# Designing an antibody Fv against an acetyltransferase: a review of the mutants

The surface that the binder covers on this acetyltransferase is a mix of helix and loop. It offers greasy side chains, several hydroxyl groups and a scattering of charges of both signs, so a binder has to satisfy more than one kind of chemistry at once. The binder is an antibody Fv, made of a heavy-chain domain (VH) and a light-chain domain (VL). All structures and binding effects described here are computed predictions; none has been measured.

Target, acetyltransferase: MTERRAILSGSTFEEQIGYARAVVDGDWVHVSGTTGFDYTTMTISEDVVEQAEQALRNIEAALAEAKCTFADVVRVRYLLPDRADFEPCWPVLRRCFGEVRPAATMLMCGLADPRMKIEIEVYARRPTV

Starting Fv, VH then VL: VH: EVKLEESGGGLVQPGGSMKLSCVASRFFKRVLQFNWVRQSPEKGLEWVAQIIEPFGLTATHYAESVKGRFTISRDDSKSSVYLQMNNLRAEDTGIYYCTGGASHNWGQGTLVTVSA VL: DIVMTQAAPSVPVTPGESVSISCRSSKSLLYSNDINLLYWFLQRPGQSPQLLIYRASERFSGVPDRFSGSGSGTAFTLRISRVEAEDVGVYYCMQGLDSRTTFGAGTKLELK

Predicted structure:
């Protein structure tokens, strides 16, 4: 049975651009690129490691709404404007993915806001019975 | 923490205009969202306007009672948020607060009185 | 708009007693995974509102542990144990889920 549904965070930007925090489509969960914005305080840290931690918390929340955890993640992308910012994040990334070992891509690219130092995108497969 | 200070309130005639300012003394750039909230004895706390900047893009939202008459803006170079109020009415009377983030920070408020 | 309802406009209390203040929302405030975007403020006479509780149950820095928040979805409670004279004022709940934030009408805590 294939079922498609959107997971929304309720942010104004989701409505204005027309995107969802995540989309559940059959066995797959597509989590949108996620930054270090803390939507409960409406702030963003200036530190890339803190941004990575917050981005992963935001991702974890989206996965949980699809009844998934980081253990269900099969692919991750890391998008950073500055190469030097990636290695400092490795301990945080290892805590989340060190045993799961998803397929990974790292890209150097500009992000939508100059305060964003890392954006993380994940794909998860929903567990079957 | 972000410290906020409002100014620009005072007495104004119905139909008049006024511009409120909110200056952040520290950490302005960390804050993604600012609001103006007003308080009157009759209505209590009432949200007025919001400015939010996810992704380097600015979005603004307004209470229906002020839409078309009020404009919220920010100037990052001055660490400031503004509320331009036009065509003021008696019901706009109140203490106007600036808030930052998810309302973690409130200024002291500035009184706006709209009276003939 | 999300309507925030505080059914009691005032609550009398004797110092040293405990009190609870209720708040209901017209829509679930659950943002994610047990995080509810519900906030409690105290406005003492002559002062601006000050944050007490965020995320429905998290005490803001410097808030005494006799203040606690609970609830989820559409029903929330602020509990004040061992009420002190300095706790007098108006308590407001607020939702931060929608960009058009809204407040309850307030509940005044009064000493008997």
């Amino acid at each position: 049975m294939t079922e498609r549904r959107a997971i929304l965070s309720g942010s104004t930007f989701e409505e204005q651009i027309g995107y969802a925090r995540a989309v559940v489509d059959g066995d797959w969960v597509h989590v949108s690129g996620t930054t270090g914005f803390d939507y409960t305080t409406m702030t963003i840290s200036e530190d890339v490691v803190e941004q990575a931690e917050q981005a992963l918390r935001n991702i974890e929340a989206a996965l949980a709404e699809a009844k998934c955890t980081f253990a269900d993640v099969v692919r991750v992308r890391y998008l950073l404007p500055d190469r030097a910012d990636f290695e400092p994040c490795w301990p945080v990334l290892r805590r989340c993915f060190g045993e799961v070992r998803p397929a990974a891509t790292m890209l150097m690219c500009g992000l939508a806001d100059p305060r964003m130092k890392i954006e993380i995108e994940v794909y998860a497969r929903r567990p079957t019975v | 923490e972000v410290k906020l200070e409002e100014s620009g309130g005072g007495l104004v005639q119905p139909g008049g205009s006024m511009k409120l300012s909110c200056v952040a003394s520290r950490f302005f750039k960390r804050v993604l969202q600012f609001n103006w909230v007003r308080q009157s004895p009759e209505k209590g706390l009432e949200w007025v306007a919001q400015i939010i900047e996810p992704f380097g893009l600015t979005a603004t939202h307004y209470a229906e009672s002020v839409k078309g008459r009020f404009t919220i803006s920010r100037d990052d170079s001055k660490s400031s948020v503004y509320l331009q109020m036009n065509n003021l009415r008696a019901e706009d009377t109140g203490i106007y607060y600036c808030t930052g983030g998810a309302s973690h920070n409130w200024g002291q408020g500035t009184l706006v009185t709209v009276s003939a | 708009d999300i309507v925030m309802t505080q059914a009691a406009p005032s609550v009398p209390v004797t110092p040293g007693e405990s009190v609870s203040i209720s708040c209901r929302s017209s829509k679930s405030l659950l943002y994610s995974n047990d995080i509810n975007l519900l906030y409690w403020f105290l406005q003492r006479p002559g002062q601006s509102p000050q944050l007490l509780i965020y995320r429905a149950s998290e005490r803001f820095s410097g808030v005494p542990d006799r203040f606690s928040g609970s609830g989820s979805g559409t029903a929330f409670t602020l509990r004040i144990s061992r009420v002190e004279a300095e706790d007098v004022g108006v308590y407001y709940c607020m939702q931060g889920l929608d960009s058009r934030t809204t407040f309850g009408a307030g509940t005044k805590l009064e000493l008997k």

Residues are numbered sequentially along each chain as shown, not by an antibody scheme. On the target, one helical stretch carries Thr12, Phe13, Gln16 and Ile17, and another carries Ala61, Ala62 and Glu65. Between them in space lie the loop from Phe37 to Glu46 and a second loop around Ala112 to Met116. The starting Fv has no reliably modelled placement on this surface, so its own contacts cannot be described. It serves as the first running best.

## 1. VH Val31Ile/VL Ser32Phe

Checked VH Val31Ile/VL Ser32Phe in silico against the starting Fv; the pair looks like a wash. Both positions are in first loops, CDR-H1 and CDR-L1. In the mutant's model, VH Ile31 only grazes the target's Met42, Thr43 and Arg115. VL Phe32 does much more, lying against the target's Ile7, Leu8, Ser9, Arg21, Ala61 and Glu65. One possible reading is that a large ring gains contact area here but leaves polar neighbors such as Glu65 without a partner. The running best is unchanged.

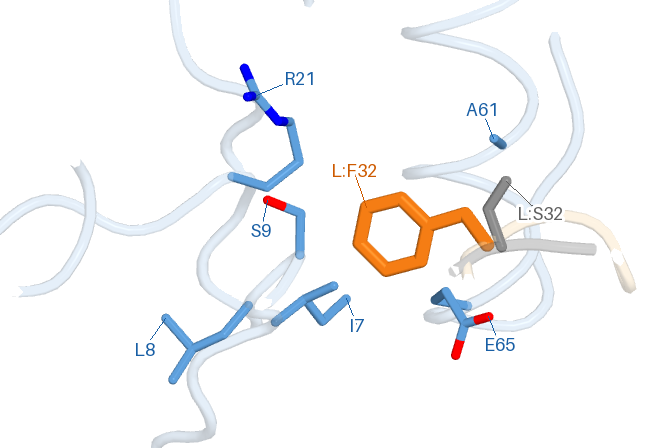
VL Ser32Phe, with the old side chain in gray, the new one in orange and the target's Ile7, Leu8, Ser9, Arg21, Ala61 and Glu65 in blue. In every panel, a dashed line is a polar contact in that particular model; the text goes by what most predictions agree on, which may be fewer bonds.

## 2. VH Leu32Thr/VL Tyr31His

Mutant VH Leu32Thr/VL Tyr31His; the target binding is predicted to be diminished relative to the running best. The first substitution, in CDR-H1, trades a greasy side chain for a smaller, polar one. The second, in CDR-L1, replaces a phenol ring with a smaller imidazole. Neither residue can be placed with confidence before or after the change, so the contacts do not explain the drop. Lost hydrophobic surface at VH 32 is a plausible contributor, but the two substitutions are not separated. The starting Fv stays in front.

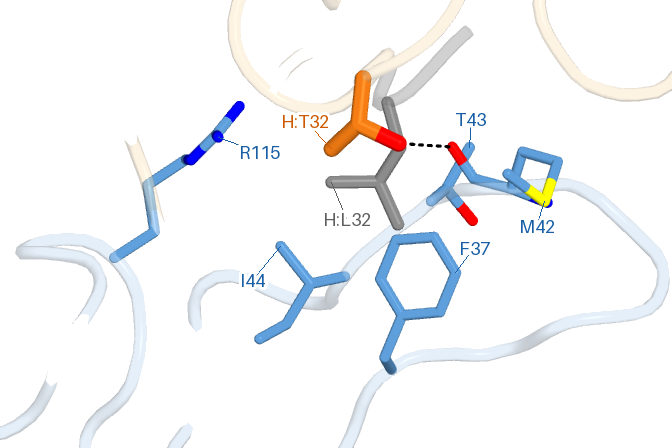
VH Leu32Thr near the target's Phe37, Met42, Thr43, Ile44 and Arg115.

## 3. VH Leu32Ala/VL Ser32Gly

For binding to the target, VH Leu32Ala/VL Ser32Gly is predicted to be neutral against the running best. Both substitutions shorten a side chain, one in CDR-H1 and one in CDR-L1. In the mutant's model, VH Ala32 rests against the target's Phe13 and Phe37, and its backbone hydrogen-bonds with the backbone of Met42. VL Gly32 has only slight contact with the target's Leu8. Alanine is small but still nonpolar, which may be why it is tolerated beside two phenylalanines. The running best does not change.

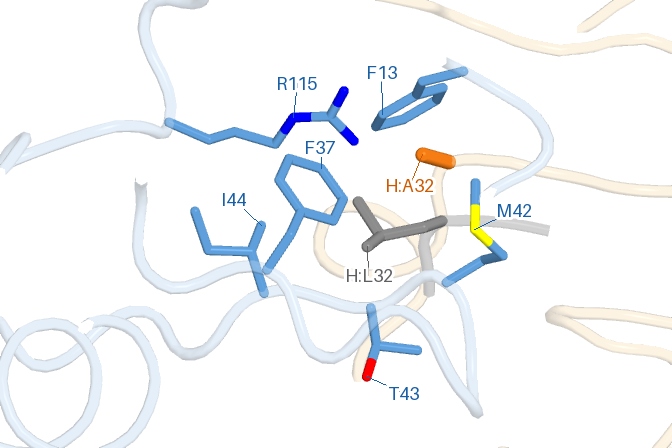
VH Leu32Ala near the target's Phe13, Phe37, Met42, Thr43, Ile44 and Arg115.

## 4. VH Lys29Tyr/Leu32Tyr/Gly56Trp

Checked VH Lys29Tyr/Leu32Tyr/Gly56Trp in silico; it looks like a binder downgrade from the running best. Two tyrosines enter CDR-H1, one of them at the cost of a positive charge, and a tryptophan replaces glycine in CDR-H2. None of the three positions has a dependable placement in either model. Three large aromatic groups may simply be hard to fit together, though no contact shows this, and no single substitution can be blamed. The starting Fv is kept.

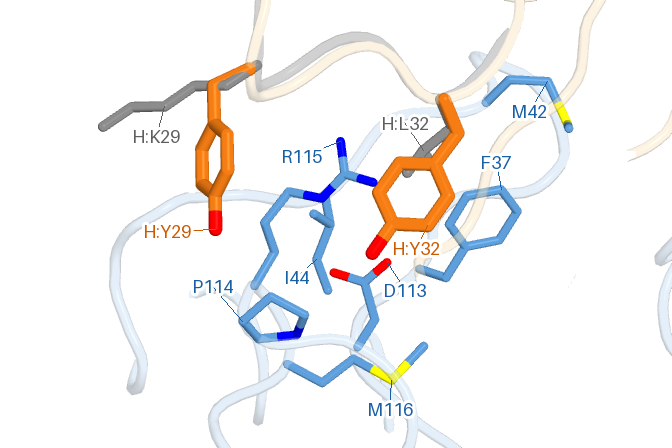
VH Lys29Tyr and Leu32Tyr near the target's Phe37, Met42, Ile44, Asp113, Pro114, Arg115 and Met116.

## 5. VH Glu53Asp/VL Tyr31Asn

Mutant VH Glu53Asp/VL Tyr31Asn; the target binding is expected to be diminished compared with the running best. In CDR-H2, aspartate keeps the negative charge of glutamate on a shorter side chain. In CDR-L1, asparagine stays polar but removes the whole aromatic ring. Of the two, the loss of the ring is the larger chemical change and may matter more. That remains a guess, because neither position is confidently posed before or after. Neither substitution is carried forward.

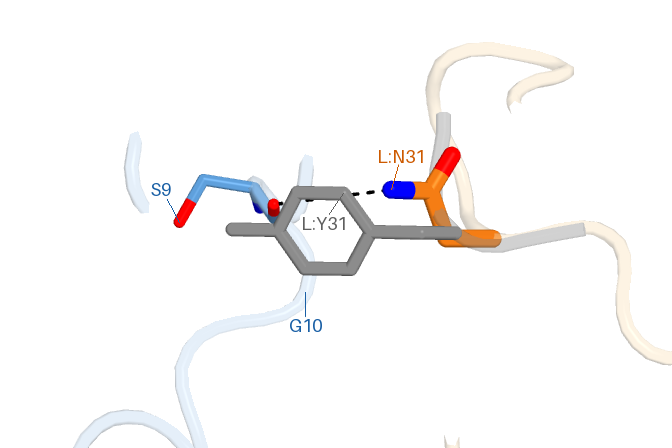
VL Tyr31Asn near the target's Ser9 and Gly10, with the old binder laid onto the new pose.

## 6. VH Gly101Glu/VL Ser99Gly

For binding to the target, VH Gly101Glu/VL Ser99Gly is predicted to be detrimental relative to the running best. The two third loops change in opposite ways: CDR-H3 exchanges its smallest residue for a long, negatively charged one, while CDR-L3 loses a hydroxyl and gains flexibility. The models give no trustworthy contacts for either position, so the result has no structural explanation here. Added bulk and charge at VH 101 are possible causes, but the pairing hides which change matters. The starting Fv remains the running best.

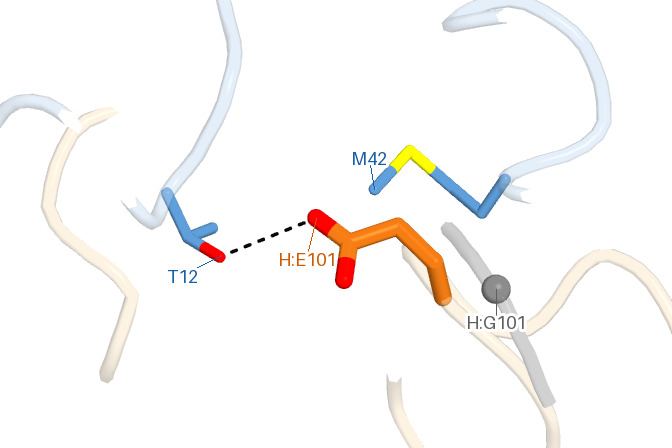
VH Gly101Glu near the target's Thr12 and Met42, with the old binder laid onto the new pose.

## 7. VH Arg30Asn/Gly56Asn/VL Arg55Tyr

Checked VH Arg30Asn/Gly56Asn/VL Arg55Tyr in silico; it looks like a binder downgrade against the running best. The substitutions fall in CDR-H1, CDR-H2 and CDR-L2, and together they remove two positive charges. The target's surface includes acidic residues such as Asp38 and Glu46, so losing both arginines could cost favorable attraction. The models cannot confirm this, since all three positions lack a confident placement on both sides of the comparison. None of the three is kept.

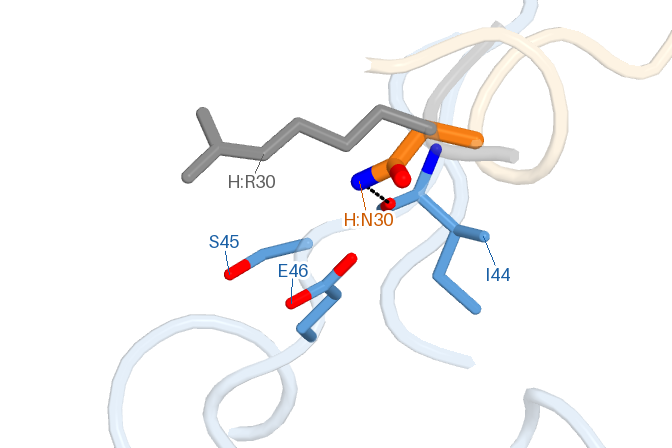
VH Arg30Asn near the target's Ile44, Ser45 and Glu46.

## 8. VH Val31Ile/Pro54Glu

Mutant VH Val31Ile/Pro54Glu; the target binding is predicted to be strongly enhanced over the running best. VH Ile31, in CDR-H1, again makes only light contact with the target's Met42, Thr43 and Arg115. The striking contacts are in CDR-H2, where the side chain of VH Glu54 hydrogen-bonds to the target's Ser11 and Tyr39 and also lies against Phe13, Phe37 and Tyr39. Proline has no side-chain group able to make such hydrogen bonds, which offers a likely reason for the gain. The substitutions were not tested apart, so the credit stays shared. Both are carried forward, and this mutant becomes the running best.

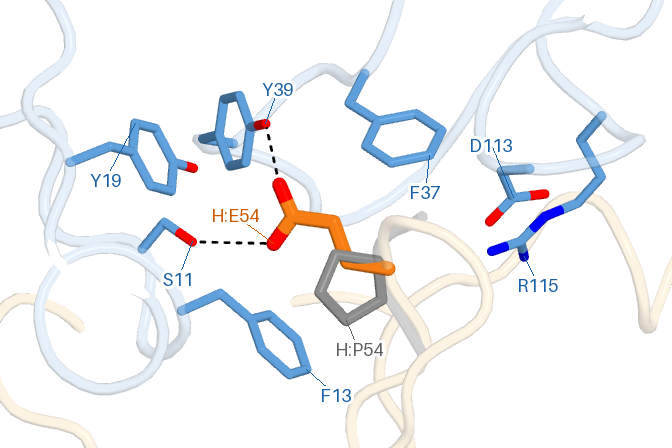
VH Pro54Glu near the target's Ser11, Phe13, Tyr19, Phe37, Tyr39, Asp113 and Arg115.

## 9. VH Leu32Ile/Thr58Val/VL Ser32Arg

For binding to the target, VH Leu32Ile/Thr58Val/VL Ser32Arg is predicted to be neutral against the new running best. In CDR-H1, VH Leu32 and its isoleucine replacement make the same contacts: both pack against the target's Phe37, Met42, Thr43 and Ile44 and pair backbone to backbone with Met42. In CDR-H2, VH 58 grazes Phe13 either way. In CDR-L1, VL Ser32 has slight contact with Ala61 and Glu65, whereas Arg32 adds Ser9 and forms a salt bridge with Glu65. VH Ile52 also newly touches Met42. The salt bridge may be offset by the cost of stripping water from two charged groups. The running best stands.

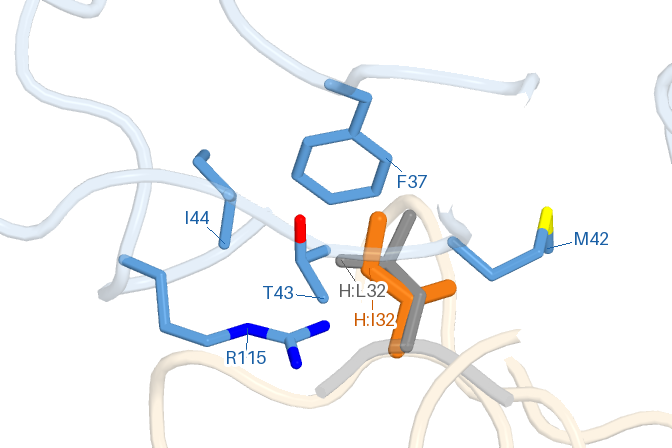
VH Leu32Ile near the target's Phe37, Met42, Thr43, Ile44 and Arg115.

## 10. VH Glu54Thr/VL Ser32Ala

Checked VH Glu54Thr/VL Ser32Ala in silico; it looks like a binder downgrade from the running best. In CDR-H2, VH Thr54 still touches the target's Phe13 and Phe37, but the hydrogen bonds from Glu54 to Ser11 and Tyr39 are gone. VL Ala32 keeps only a faint contact with Glu65. Nearby, VH Phe55 exchanges Tyr19 for Phe37, VH Leu57 reaches Ile17, and the backbone of VH Gly56 loses its hydrogen bond to Asp113. The shorter, uncharged threonine probably cannot replace what glutamate provides. Both substitutions are dropped.

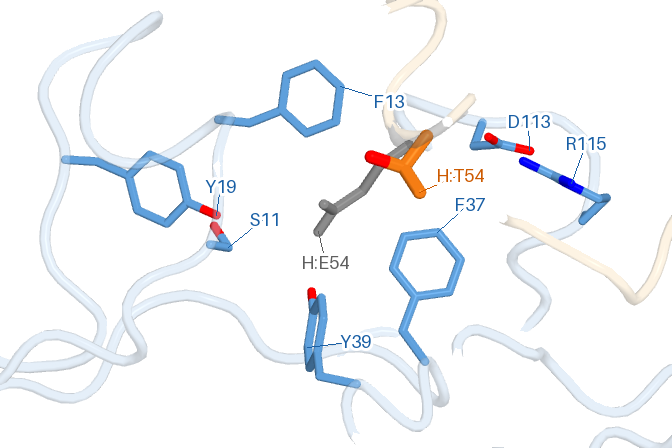
VH Glu54Thr near the target's Ser11, Phe13, Tyr19, Phe37, Tyr39, Asp113 and Arg115.

## 11. VH Arg30His/Gly101Thr

Mutant VH Arg30His/Gly101Thr; the target binding is predicted to be diminished relative to the running best. In CDR-H1, VH Arg30 forms a salt bridge with the target's Glu46, and its backbone pairs with that of Ile44. His30 keeps the backbone pairing and still touches Glu46, but the salt bridge disappears. In CDR-H3, VH Gly101 brushes Thr41, Met42 and Thr43, while Thr101 settles against Thr43 alone. VL Tyr31 also loses its contact with Thr40. Histidine is a less dependable positive charge than arginine, a likely part of the cost. The running best is retained.

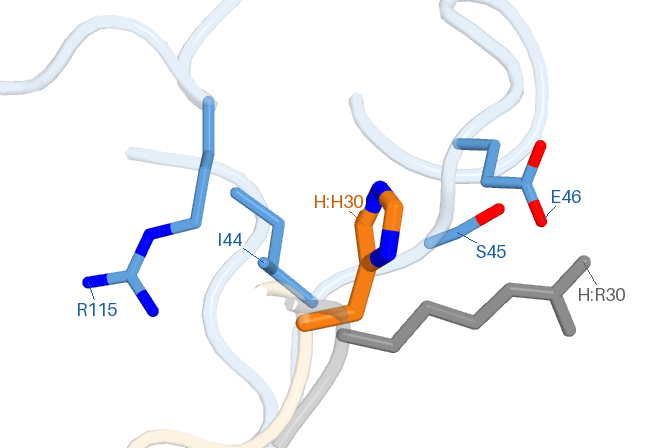
VH Arg30His near the target's Ile44, Ser45, Glu46 and Arg115.

## 12. VH Ile31Val/VL Tyr31Phe

For binding to the target, VH Ile31Val/VL Tyr31Phe is predicted to be neutral compared with the running best. The VH substitution restores the starting residue in CDR-H1, with slight contact to the target's Met42 and Arg115 but no longer to Thr43. In CDR-L1, the side chain of VL Tyr31 hydrogen-bonds to the backbone of Ser9 and packs against Ser9 and Thr40. Phe31 loses that hydrogen bond but keeps both packing contacts and adds Gly10. The retained aromatic ring may compensate for the missing hydroxyl. Neither substitution is adopted, so VH Ile31 stays.

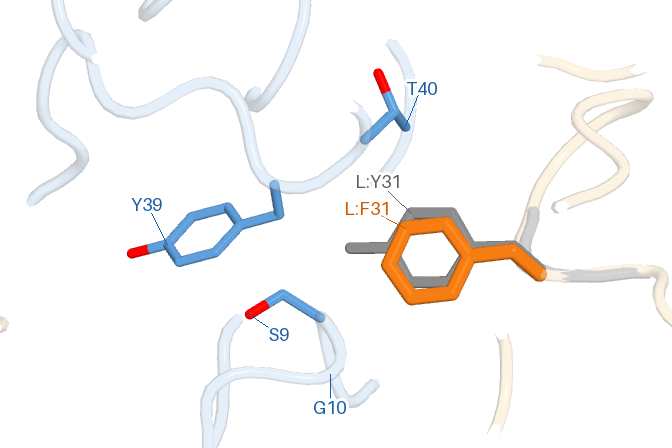
VL Tyr31Phe near the target's Ser9, Gly10, Tyr39 and Thr40.

## 13. VH Leu57Glu/VL Tyr31His/VL Arg55Tyr

Checked VH Leu57Glu/VL Tyr31His/VL Arg55Tyr in silico; it looks like a binder downgrade against the running best. In CDR-H2, VH Glu57 stays against the target's Phe13, as Leu57 did. In CDR-L1, VL His31 keeps the hydrogen bond to the backbone of Ser9 but loses the packing on Ser9 and Thr40. In CDR-L2, VL Tyr55 still hydrogen-bonds to Thr40, but the salt bridge between Arg55 and Asp38 is lost. VL Tyr54 gains contact with Thr40, while VL Leu37 and the side-chain hydrogen bond from VL Tyr39 to the Thr40 backbone drop away. The missing salt bridge is one likely cost among several. Nothing is carried forward.

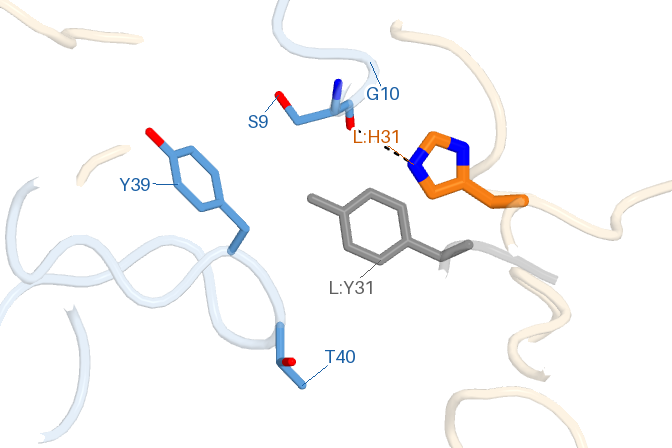
VL Tyr31His near the target's Ser9, Gly10, Tyr39 and Thr40.

## 14. VH Gln33Phe/Ala59Met

Mutant VH Gln33Phe/Ala59Met; the target binding is predicted to be severely diminished relative to the running best. Before the change, VH Gln33 in CDR-H1 packs against the target's Met42, and VH Ala59 in CDR-H2 packs against Phe13. Afterwards, neither position can be placed reliably. Both replacements are bulkier, so crowding at these close contacts is a reasonable suspicion, although the mutant's model cannot show it or say which residue is responsible. The running best keeps Gln33 and Ala59.

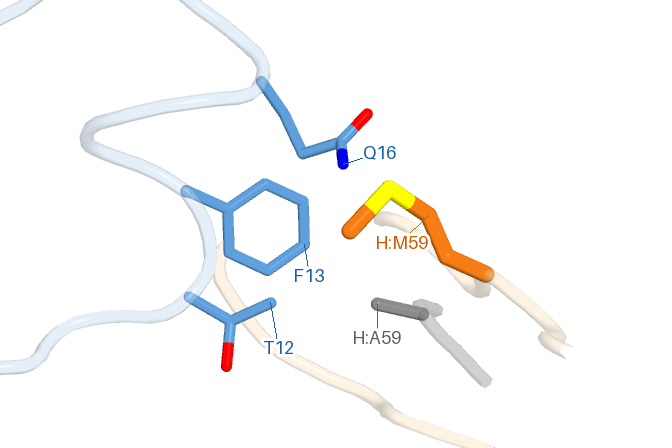
VH Ala59Met near the target's Thr12, Phe13 and Gln16.

## 15. VH Glu54Tyr/Gly56Leu/VL Ser32Ile

For binding to the target, VH Glu54Tyr/Gly56Leu/VL Ser32Ile is predicted to be detrimental against the running best. VH Tyr54 keeps the contacts with the target's Phe13, Phe37 and Tyr39, adds Met116, and retains a hydrogen bond to Tyr39 but not to Ser11. VH Leu56 packs on Ala112, Asp113 and Pro114, yet the backbone hydrogen bond that Gly56 makes to Asp113 is lost. VL Ile32 packs on Ser9, Ala61 and Glu65. VH Leu57 gains Ile17, VH Phe55 loses Phe13, and VL Tyr31 loses its hydrogen bond to the Ser9 backbone. More packing thus does not help overall, perhaps because polar contacts are given up. All three substitutions are set aside.

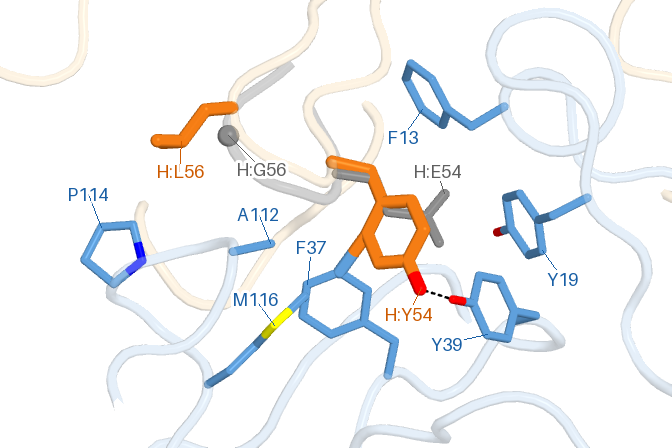
VH Glu54Tyr and Gly56Leu near the target's Phe13, Tyr19, Phe37, Tyr39, Ala112, Pro114 and Met116.

## 16. VH Ile52Asn/Glu54Leu/Gly101Met

Checked VH Ile52Asn/Glu54Leu/Gly101Met in silico; it looks like a severe binder downgrade from the running best. In that running best, VH Ile52 lightly touches the target's Thr12, Phe13 and Met42, VH Glu54 holds its hydrogen bonds to Ser11 and Tyr39, and VH Gly101 skims Thr41, Met42 and Thr43. No confident placement survives for any of the three replacements. Leucine cannot make the side-chain hydrogen bonds of Glu54, a likely share of the loss, but the other two changes may contribute as well. The running best holds.

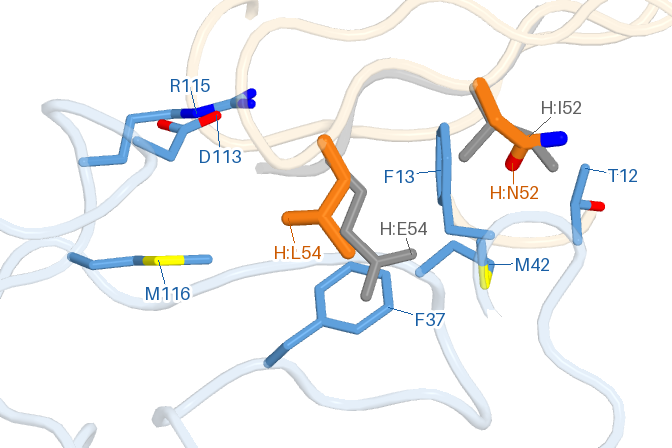
VH Glu54Leu and Ile52Asn near the target's Thr12, Phe13, Phe37, Met42, Asp113, Arg115 and Met116.

## 17. VL Ser32Ile/Asn33Gly/Gly96Arg

Mutant VL Ser32Ile/Asn33Gly/Gly96Arg; the target binding is predicted to be strongly enhanced over the running best. In CDR-L1, VL Ile32 packs on the target's Ser9, Ala61 and Glu65, where Ser32 only grazed Ala61 and Glu65. VL Asn33 had slight contact with Ala61 and Ala64; Gly33 instead makes a backbone hydrogen bond to Glu65. In CDR-L3, Gly96 had no lasting contact, whereas the side chain of Arg96 hydrogen-bonds to the backbone of Tyr39 and packs on Met42. VL Ile35 also gains contact with Thr40. New polar and nonpolar contacts together plausibly explain the gain, but the three contributions are not isolated. All three join VH Ile31 and Glu54 in the new running best.

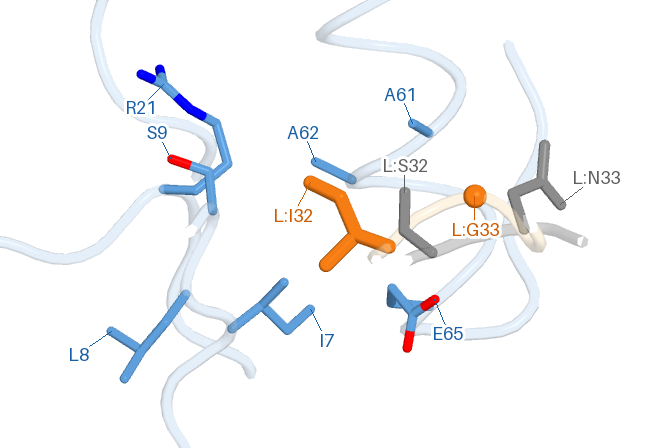
VL Ser32Ile and Asn33Gly near the target's Ile7, Leu8, Ser9, Arg21, Ala61, Ala62 and Glu65.

## The final design

The last mutant is the overall best, predicted to bind far better than the starting Fv. It carries VH Val31Ile/Pro54Glu and VL Ser32Ile/Asn33Gly/Gly96Arg. Confidence in its modelled interface is moderate.

Final Fv, VH then VL: VH: EVKLEESGGGLVQPGGSMKLSCVASRFFKRILQFNWVRQSPEKGLEWVAQIIEEFGLTATHYAESVKGRFTISRDDSKSSVYLQMNNLRAEDTGIYYCTGGASHNWGQGTLVTVSA VL: DIVMTQAAPSVPVTPGESVSISCRSSKSLLYIGDINLLYWFLQRPGQSPQLLIYRASERFSGVPDRFSGSGSGTAFTLRISRVEAEDVGVYYCMQRLDSRTTFGAGTKLELK

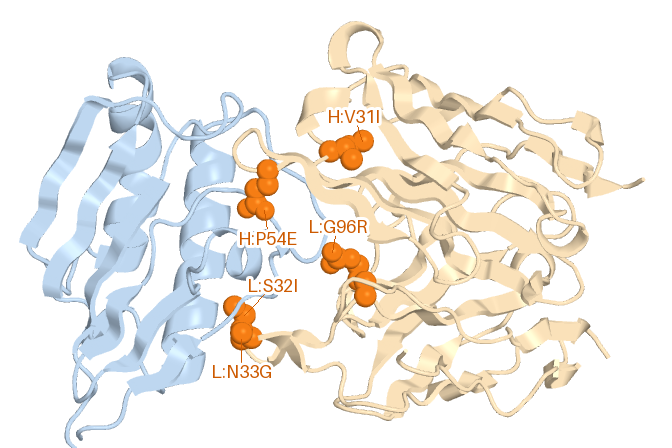
The whole final complex, with the target in pale blue, the binder in pale orange and the side chains that differ from the start as orange spheres.

## What this target wants from a binder

The predictions favor a polar, acidic side chain at VH 54, able to hydrogen-bond to the target's Ser11 and Tyr39. Threonine, tyrosine and leucine there all came with losses, though always alongside other substitutions. At VH 32, they favor a nonpolar aliphatic residue: isoleucine and alanine were tolerated, while the mutants with threonine or tyrosine did worse. VH 31 accepts valine or isoleucine with little apparent difference.

Positive charge appears useful at VH 30, facing Glu46, and at VL 55, facing Asp38. VL 31 seems to want an aromatic ring; phenylalanine was tolerated, but mutants with histidine or asparagine fell back. VL 32 is permissive, and its isoleucine appears in both a losing and a winning combination, so its value depends on context. VL Gly33 and Arg96 look promising as part of the winning trio, not as proven single improvements.

The predictions advise against bulk at VH 33 and 59, and against replacing the glycines at VH 56 and 101, although none of these changes was tested alone. Above all, they favor adding contacts without giving up the hydrogen bonds and salt bridges already in place.